# Mutating a helical minibinder against an MmcQ/YjbR family protein

The binder covers a patch of strands and loops on its target, an MmcQ/YjbR family DNA-binding protein from Chloroflexota. The patch mixes aromatic and aliphatic side chains with histidines, lysines and arginines, and the 70-residue binder meets it mainly through its third helix.

Target sequence: MARATSKQAEQRRARLVTICEALPEVDTTGSQHLNFRVRGKVIAYYLDDHHCDGMIVVSVKTTPALQAMLVEDDPACFSLTPYMAHRGWVSVRIDGRSVDWDKVAALVRASYRLVAPKRLATQLPEA

Starting binder sequence: MKKEYIEMVKKLLASPKKYSKEAKKLMKELAEKTDDESTYYDIYYNVDSIVYHKDKEAAEELIKIIKKLN

Folding the sequences together gives this model.
Amino acid sequence: MARATSKQAEQRRARLVTICEALPEVDTTGSQHLNFRVRGKVIAYYLDDHHCDGMIVVSVKTTPALQAMLVEDDPACFSLTPYMAHRGWVSVRIDGRSVDWDKVAALVRASYRLVAPKRLATQLPEA
Amino acid sequence: MKKEYIEMVKKLLASPKKYSKEAKKLMKELAEKTDDESTYYDIYYNVDSIVYHKDKEAAEELIKIIKKLN
């Protein structure tokens, strides 16, 4: 399984932080692994080799229909999030040769709309 | 009850391989005590961090979670 270089991984981590923190009232906690939250509720996780499998993923909340479609259409990139699959979560590989950042940003934004209080979600500009 | 969970967290941190069955039981029992999705995630995340990485900070966070559960 191809893996991003250590420098690429740091750049991708920082880019994800930028994407998440552009959303209203999102804060970031953690170090090796990151949790992105709005009003205490998690919208995304950044997990760097959390299970000692060499994978770096972003986990986000989706609907069950979108989760199934993503995994079916691109199982090399999308997988069911451990423990959280029944809650509609999907994991996106960001450790490959390239990353589709438009798709990552869209998925993070969609997770925010599902999780954030309605007043905050309505402040989010349309993609 | 909380004391028993906290003692198990300490044992797991010290010897994750020895207590692997107990780790699975711990995460299930703690997750059943909350309906909050973020707390649910934090339980699984921190237990796995201890199991796979012997993460002391994850153990401290898990103990904080345990103290807050009813």

All structures and outcomes here are computed, with each effect inferred by comparing predicted interfaces, and nothing is measured. Mutations are always in the binder. Each variant is built on the reference, the best design so far, and compared with it.

## M27I

I'd call M27I neutral for predicted binding. Binder M27, on the second helix, rests against target Y83, and isoleucine keeps that contact, so either hydrophobic side chain seems to serve. Binder Y44 picks up target P82, while binder D48 loses target Y83. The starting design remains the reference.

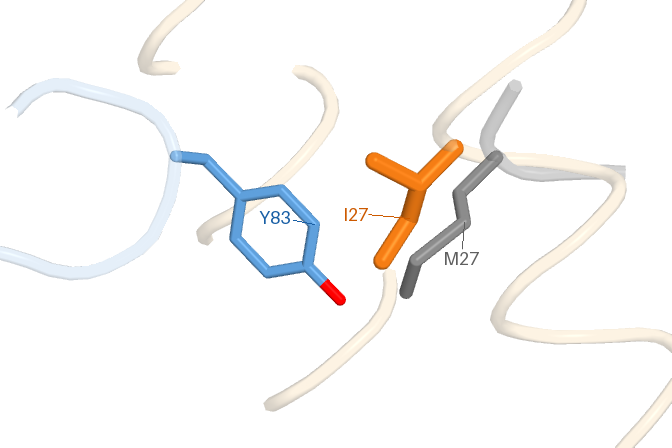
M27I beside target Y83, with the old side chain in gray, the new one in orange and target residues in blue. Throughout, dashed lines are the polar contacts of just the one model drawn; the discussion ignores those that don't recur across predictions.

## D36E, D48E and H53F

With D36E, D48E and H53F, the binder is expected to bind less tightly. In the reference, binder D48 hydrogen-bonds to target H51 and Y83, binder H53 bonds to the backbone of target D49 and H50, and binder D36 only grazes target K41. Glutamate may overreach at 48, and phenylalanine cannot donate a side-chain hydrogen bond, but the variant has no reliable placement in which to check either idea. All three mutations are dropped.

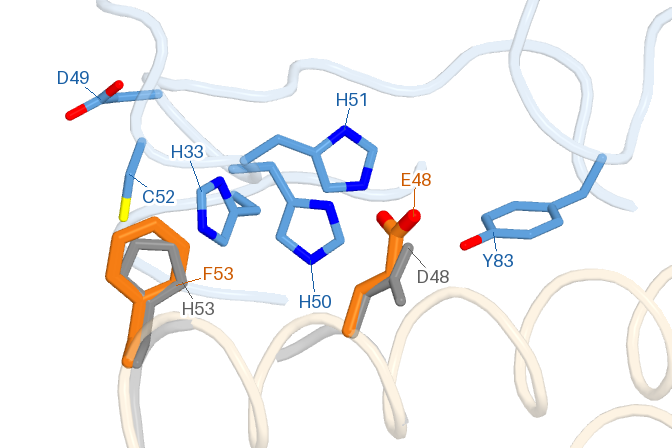
H53F and D48E, laid onto the earlier design's pose, near target D49, H50, H51 and Y83.

## S49Y

By the model's reckoning, the S49Y variant is about as good a binder as the reference. Binder S49 hydrogen-bonds to target H50, whereas tyrosine lies against target H33, L47 and H50. Binder H53 meanwhile stops leaning on target H50, so gains and losses may cancel. The reference keeps serine.

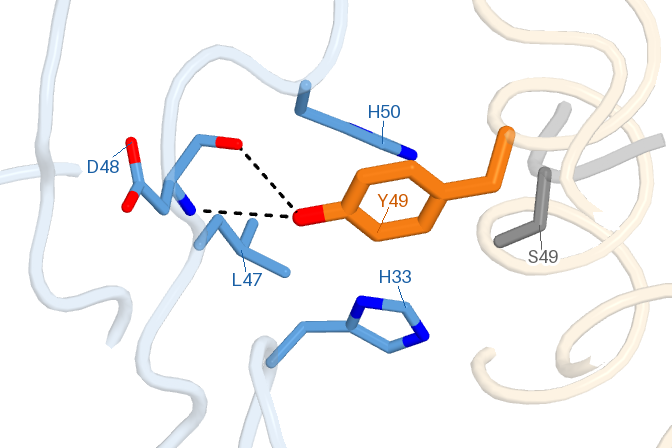
S49Y among target H33, L47, D48 and H50.

## Y41Q

Predicted affinity following Y41Q is essentially unchanged. Binder Y41 sits against target Y45 and M84 and hydrogen-bonds to target N35. Glutamine gives up that bond, keeps the other two partners and reaches target W89. Neither the ring nor its hydroxyl appears essential, though the mutation is not adopted.

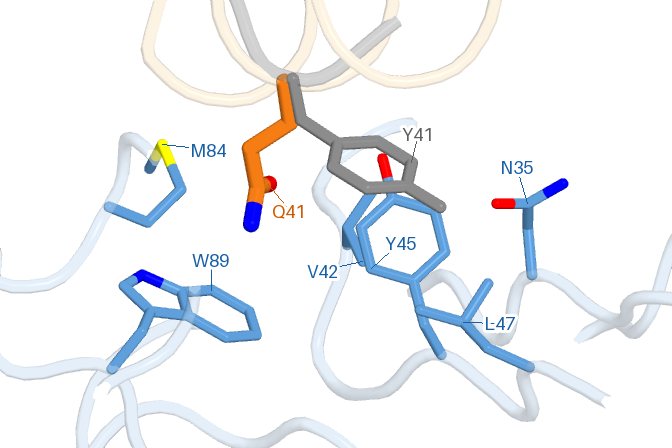
Y41Q with target N35, Y45, M84 and W89.

## S38V and Y41H

The binder is altered by S38V and Y41H, and its modelled grip loosens. The variant cannot be placed with confidence. Valine lacks the hydroxyl with which binder S38 bonds to the backbone of target G40 and V42, a plausible cost, but histidine may also fit poorly against target Y45 and M84. Neither mutation is kept.

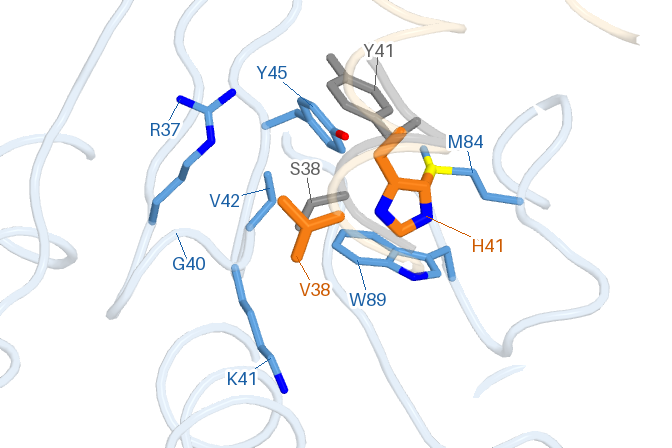
Y41H and S38V near target G40, V42, Y45 and M84.

## Y41F and S49E

For Y41F with S49E, predicted binding holds steady. Like glutamine, binder F41 gives up target N35 and touches target Y45, M84 and W89. Binder E49 hydrogen-bonds to target H33 as well as H50, yet the pair brings no net benefit. The reference stands.

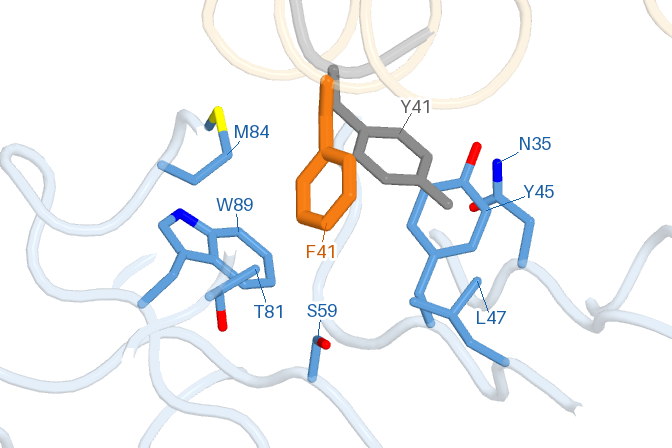
Y41F with target N35, Y45, M84 and W89.

## D42W and Y45L

I'd call D42W with Y45L neutral in the prediction. Tryptophan forfeits binder D42's salt bridge to target R37 and only brushes target N35. Leucine at binder position 45 keeps target L47 and H50, including a backbone hydrogen bond to H50, and trades target H33 for target Y45. Binder Y41 gains target T81 and Y83, which may offset the losses. The salt bridge looks dispensable in this setting, but neither mutation goes forward.

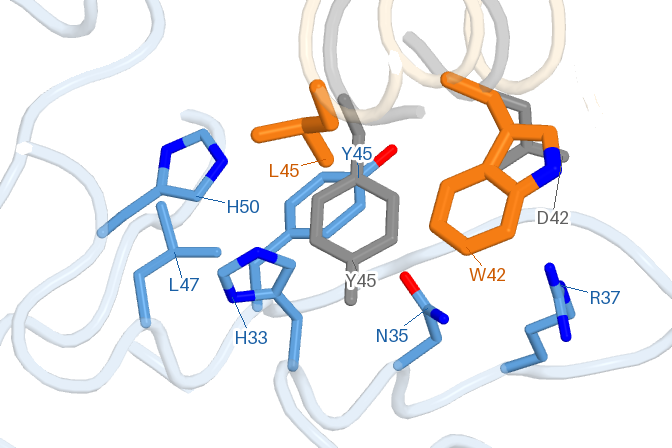
Y45L and D42W with target H33, N35, R37, Y45, L47 and H50.

## D48N and Y52L

With D48N and Y52L, weaker binding is expected. Asparagine removes the charge from binder D48, the hydrogen-bond partner of target H51 and Y83. Leucine removes the binder ring that covers target H51 and C52. Either could matter, and no dependable pose emerges to separate them. Both are dropped.

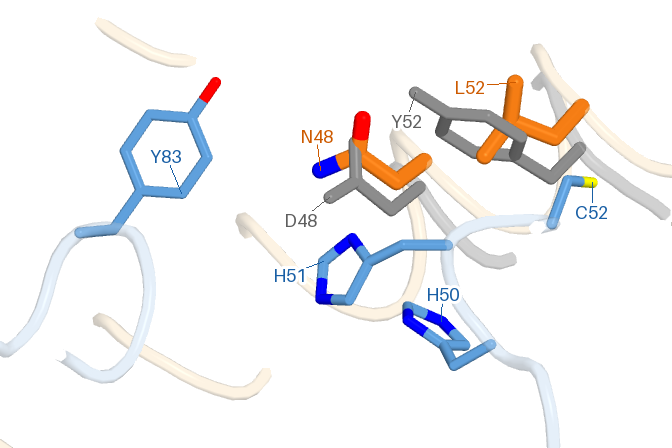
D48N and Y52L near target H50, H51, C52 and Y83.

## K24L, Y41M and Y45F

By the model's reckoning, the variant with K24L, Y41M and Y45F is a stronger binder than the reference. Binder K24 has no lasting target contact, whereas L24 meets target Y83 as binder M27 lets go of it. Binder M41 loses the bond to target N35 but nestles among target V42, Y45, M84 and W89. Binder F45 keeps the tyrosine's contacts with target H33, L47 and H50 and adds target Y45.

Together, the mutations seem to match this largely nonpolar surface better, though this comparison cannot divide the credit. The variant becomes the reference.

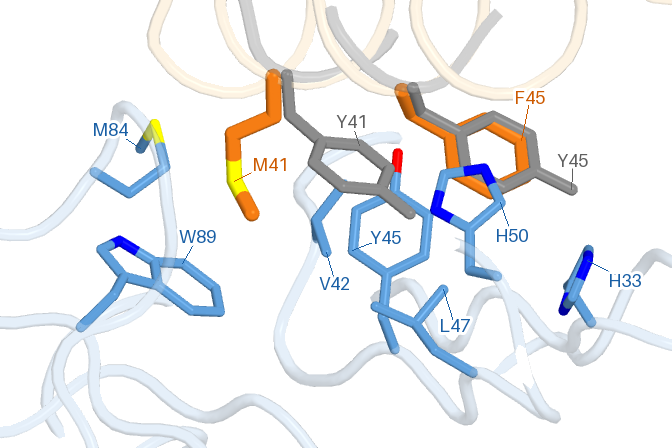
Y41M and Y45F among target V42, Y45, L47, H50, M84 and W89.

## E37K

Predicted affinity following E37K is far lower. Binder E37, at the start of the third helix, forms salt bridges with target K61 and R87 and hydrogen-bonds to target W89. Lysine brings a positive charge to two positive partners and cannot accept the hydrogen bond, which probably explains why no convincing complex forms. Glutamate stays.

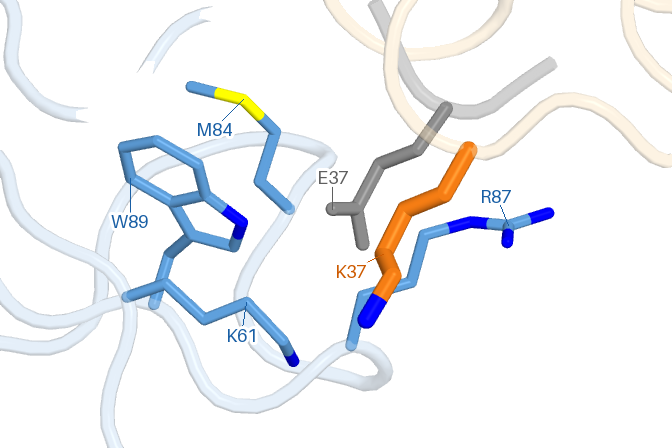
E37K near target K61, M84, R87 and W89.

## M41E, F45L and Y52R

The binder is altered by M41E, F45L and Y52R, and its predicted grip loosens sharply. Glutamate would put a charge among target V42, Y45, M84 and W89, while arginine replaces the ring over target H51 and C52. Since Q41 and L45 are each tolerated in earlier variants, the new charges are the likelier culprits, but there is no trustworthy pose to confirm it. None is retained.

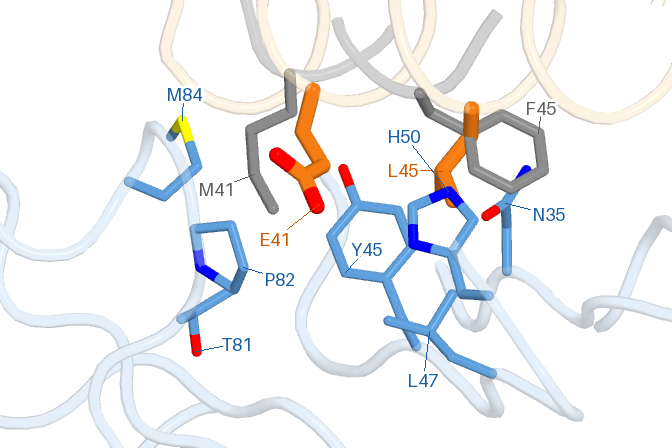
M41E and F45L near target Y45, L47, H50, T81 and M84.

## S49Y with L24, M41 and F45

For S49Y on the current reference, predicted binding is higher. Binder S49 bonds only to target H50. Tyrosine again spreads over target H33, L47 and H50, and now also hydrogen-bonds to the backbone of target D48. Binder F45 leaves target H33 for T81 and Y83, while binder L24 loses target Y83.

The same mutation is neutral in the starting design, so its value appears to depend on its neighbors, perhaps on F45 one helical turn away. This variant is the new reference.

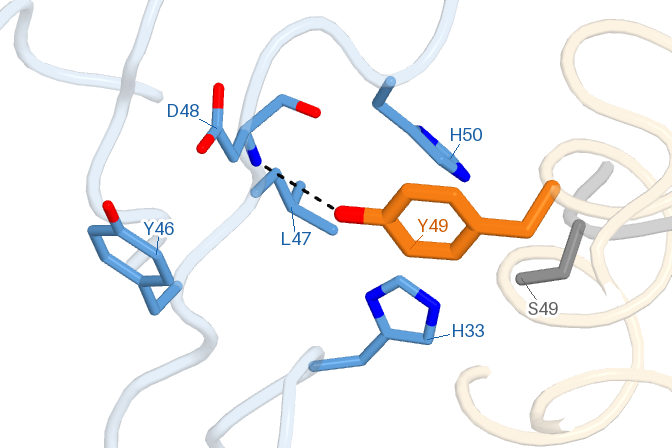
S49Y with target H33, Y46, L47, D48 and H50.

## D42E

I'd call D42E a loser for predicted binding. Binder D42 pairs with target R37 and hydrogen-bonds to target Y45. Glutamate keeps the salt bridge and still touches that tyrosine, but its hydrogen bond goes to target N35. Farther off, binder D55 loses target H33 and binder E57 loses the backbone of target S31. The longer side chain may nudge the binder out of position, although the local contacts alone do not explain the decline. Aspartate stays.

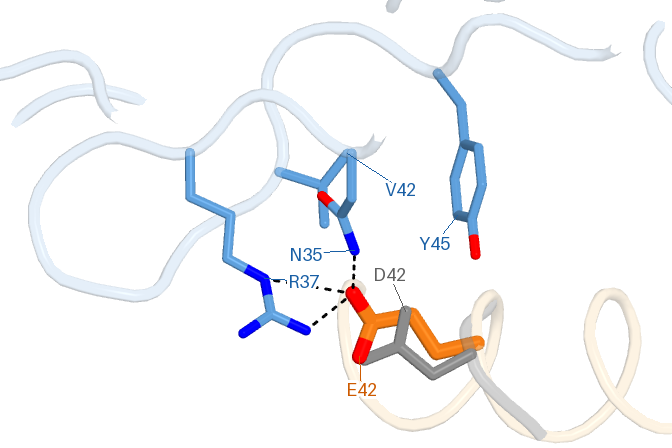
D42E with target N35, R37, V42 and Y45.

## Y40Q and Y44F

With Y40Q and Y44F, the binder is expected to bind more tightly. Binder Y40 lies against target Y83, M84 and R87, while glutamine keeps M84 and hydrogen-bonds to R87. Binder F44 holds target Y83 as the tyrosine does, and binder L24 regains it, although binder F45 loses it.

A polar partner for the arginine and a less polar ring beside target Y83 could both help, but neither is tested alone. Both carry forward in the new reference.

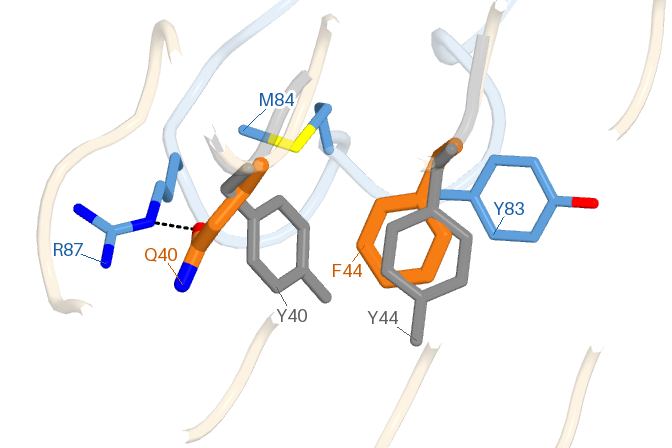
Y40Q and Y44F with target Y83, M84 and R87.

## E37K with Q40, F44 and Y49

By the model's reckoning, this E37K variant is a far weaker binder than the reference. Binder E37 still links target K61, R87 and W89, and with lysine the placement again becomes uncertain. The improvements elsewhere do not appear to compensate for reversing this charge, and the mutation is dropped.

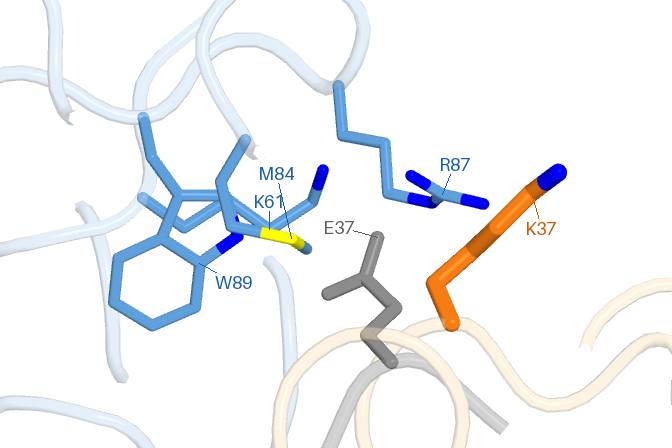
E37K beside target K61, M84, R87 and W89.

## F45D and D48Y

Computed affinity following F45D and D48Y turns out much lower. Aspartate puts a small, charged group where binder F45 fits among target Y45, L47, H50 and T81. Tyrosine puts a bulky ring where binder D48 bonds to target H51 and Y83. Both look like poor matches, but without a credible pose their effects cannot be untangled. The reference is unchanged.

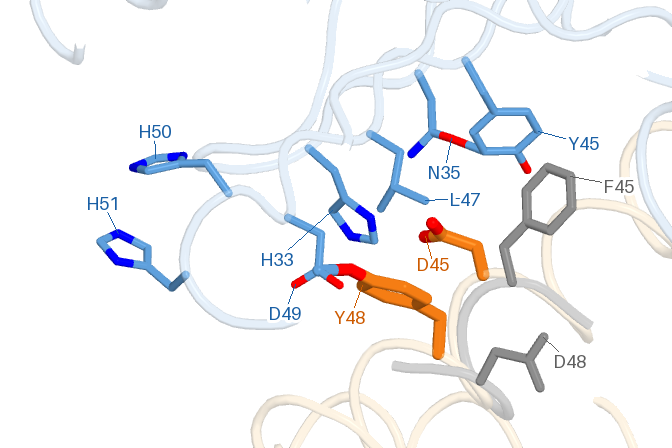
F45D and D48Y near target Y45, L47, H50 and H51.

## Q40Y and M41A

The binder is altered by Q40Y and M41A, and its modelled grip becomes much looser. Binder Y40 touches target M84, H86 and R87 but lacks glutamine's hydrogen bond to R87. Binder A41 still meets target Y45 and M84 but falls short of V42 and W89. Binder E37 also loses its salt bridge to target R87, and binder F45 loses target H50.

Tyrosine at 40 is present in earlier references, so I suspect the space left by alanine, although the pair is not separated. Neither is kept.

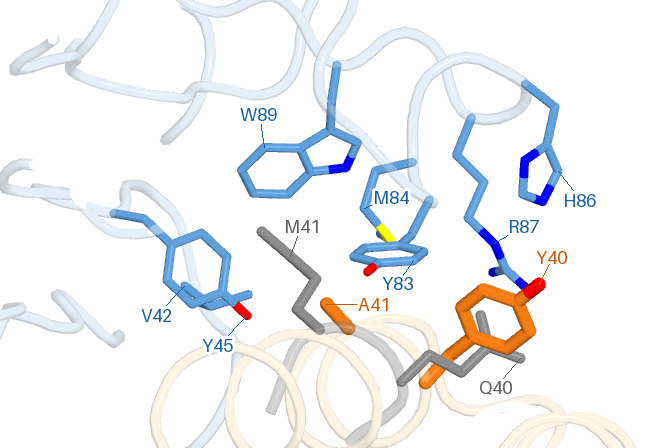
M41A and Q40Y with target V42, Y45, M84, H86, R87 and W89.

## F45W

For F45W, predicted binding is far lower. Tryptophan keeps phenylalanine's neighbors, target Y45, L47, H50 and T81, and adds P82 and Y83, but the backbone hydrogen bond to target H50 disappears. Binder M41, D48 and Y49 lose target V42, H50 and L47, respectively. The larger ring seems to gain its own contacts by prying its neighbors away. Phenylalanine stays.

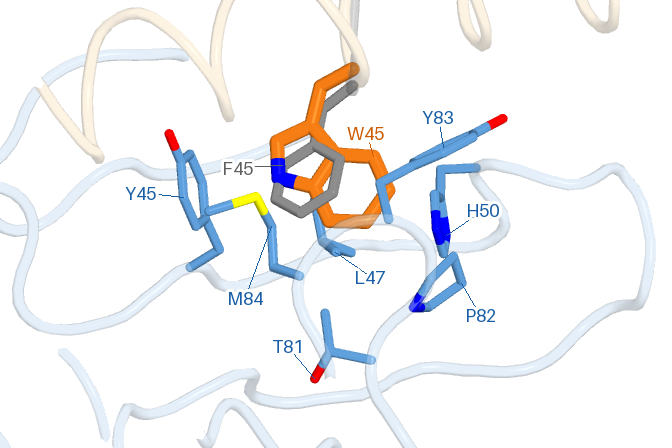
F45W among target Y45, L47, H50, T81, P82 and Y83.

## F45Y

I'd call F45Y a loser for modelled binding. The restored tyrosine keeps target Y45, L47 and H50, along with the backbone bond, but exchanges target T81 for Y83. Binder Y49 loses its bond to the backbone of target D48. The hydroxyl finds no steady hydrogen-bond partner, so it may add bulk and a burial cost without any return. This isolates a preference for phenylalanine in the current reference, which is retained.

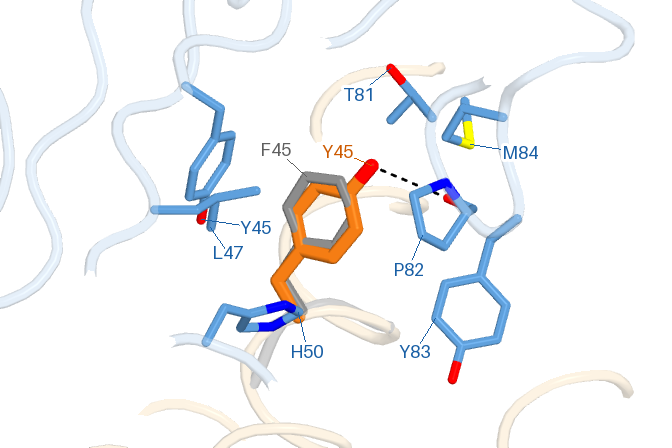
F45Y among target Y45, L47, H50, T81, P82 and Y83.

## The final design and what the target favors

The best design overall carries K24L, Y40Q, Y41M, Y44F, Y45F and S49Y. Its interface is modelled with confidence, and it is predicted to bind far better than the starting design.

Final binder sequence: MKKEYIEMVKKLLASPKKYSKEALKLMKELAEKTDDESTQMDIFFNVDYIVYHKDKEAAEELIKIIKKLN

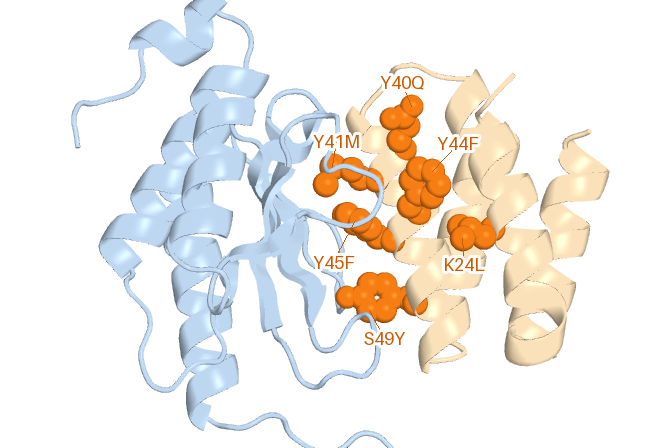
The whole final complex, with the target in pale blue, the binder in pale orange and the side chains that differ from the start as orange spheres.

The predictions favor a third helix with a nonpolar center held between polar anchors. Binder position 37 wants an acid facing target K61, R87 and W89. Position 41 wants an uncharged side chain long enough to fill the space by target V42, Y45, M84 and W89, with methionine in the best design. Position 45 favors phenylalanine against target Y45, L47, H50 and T81. With those in place, tyrosine at 49 usefully covers target H33, L47 and H50.

Around this center, the favored combination has binder L24 and F44 against target Y83, binder Q40 bonded to target R87, and aspartate rather than glutamate at binder 42 beside target R37. Binder S38, D48, Y52 and H53 are worth preserving, though the evidence comes only from combined mutations.

The predictions argue most clearly against lysine at 37 and against tryptophan or, less severely, tyrosine at 45. More tentatively, they argue against shrinking 41 to alanine or placing an acid at 41 or 45. A larger side chain is favored only where its neighbors can stay well seated on the target.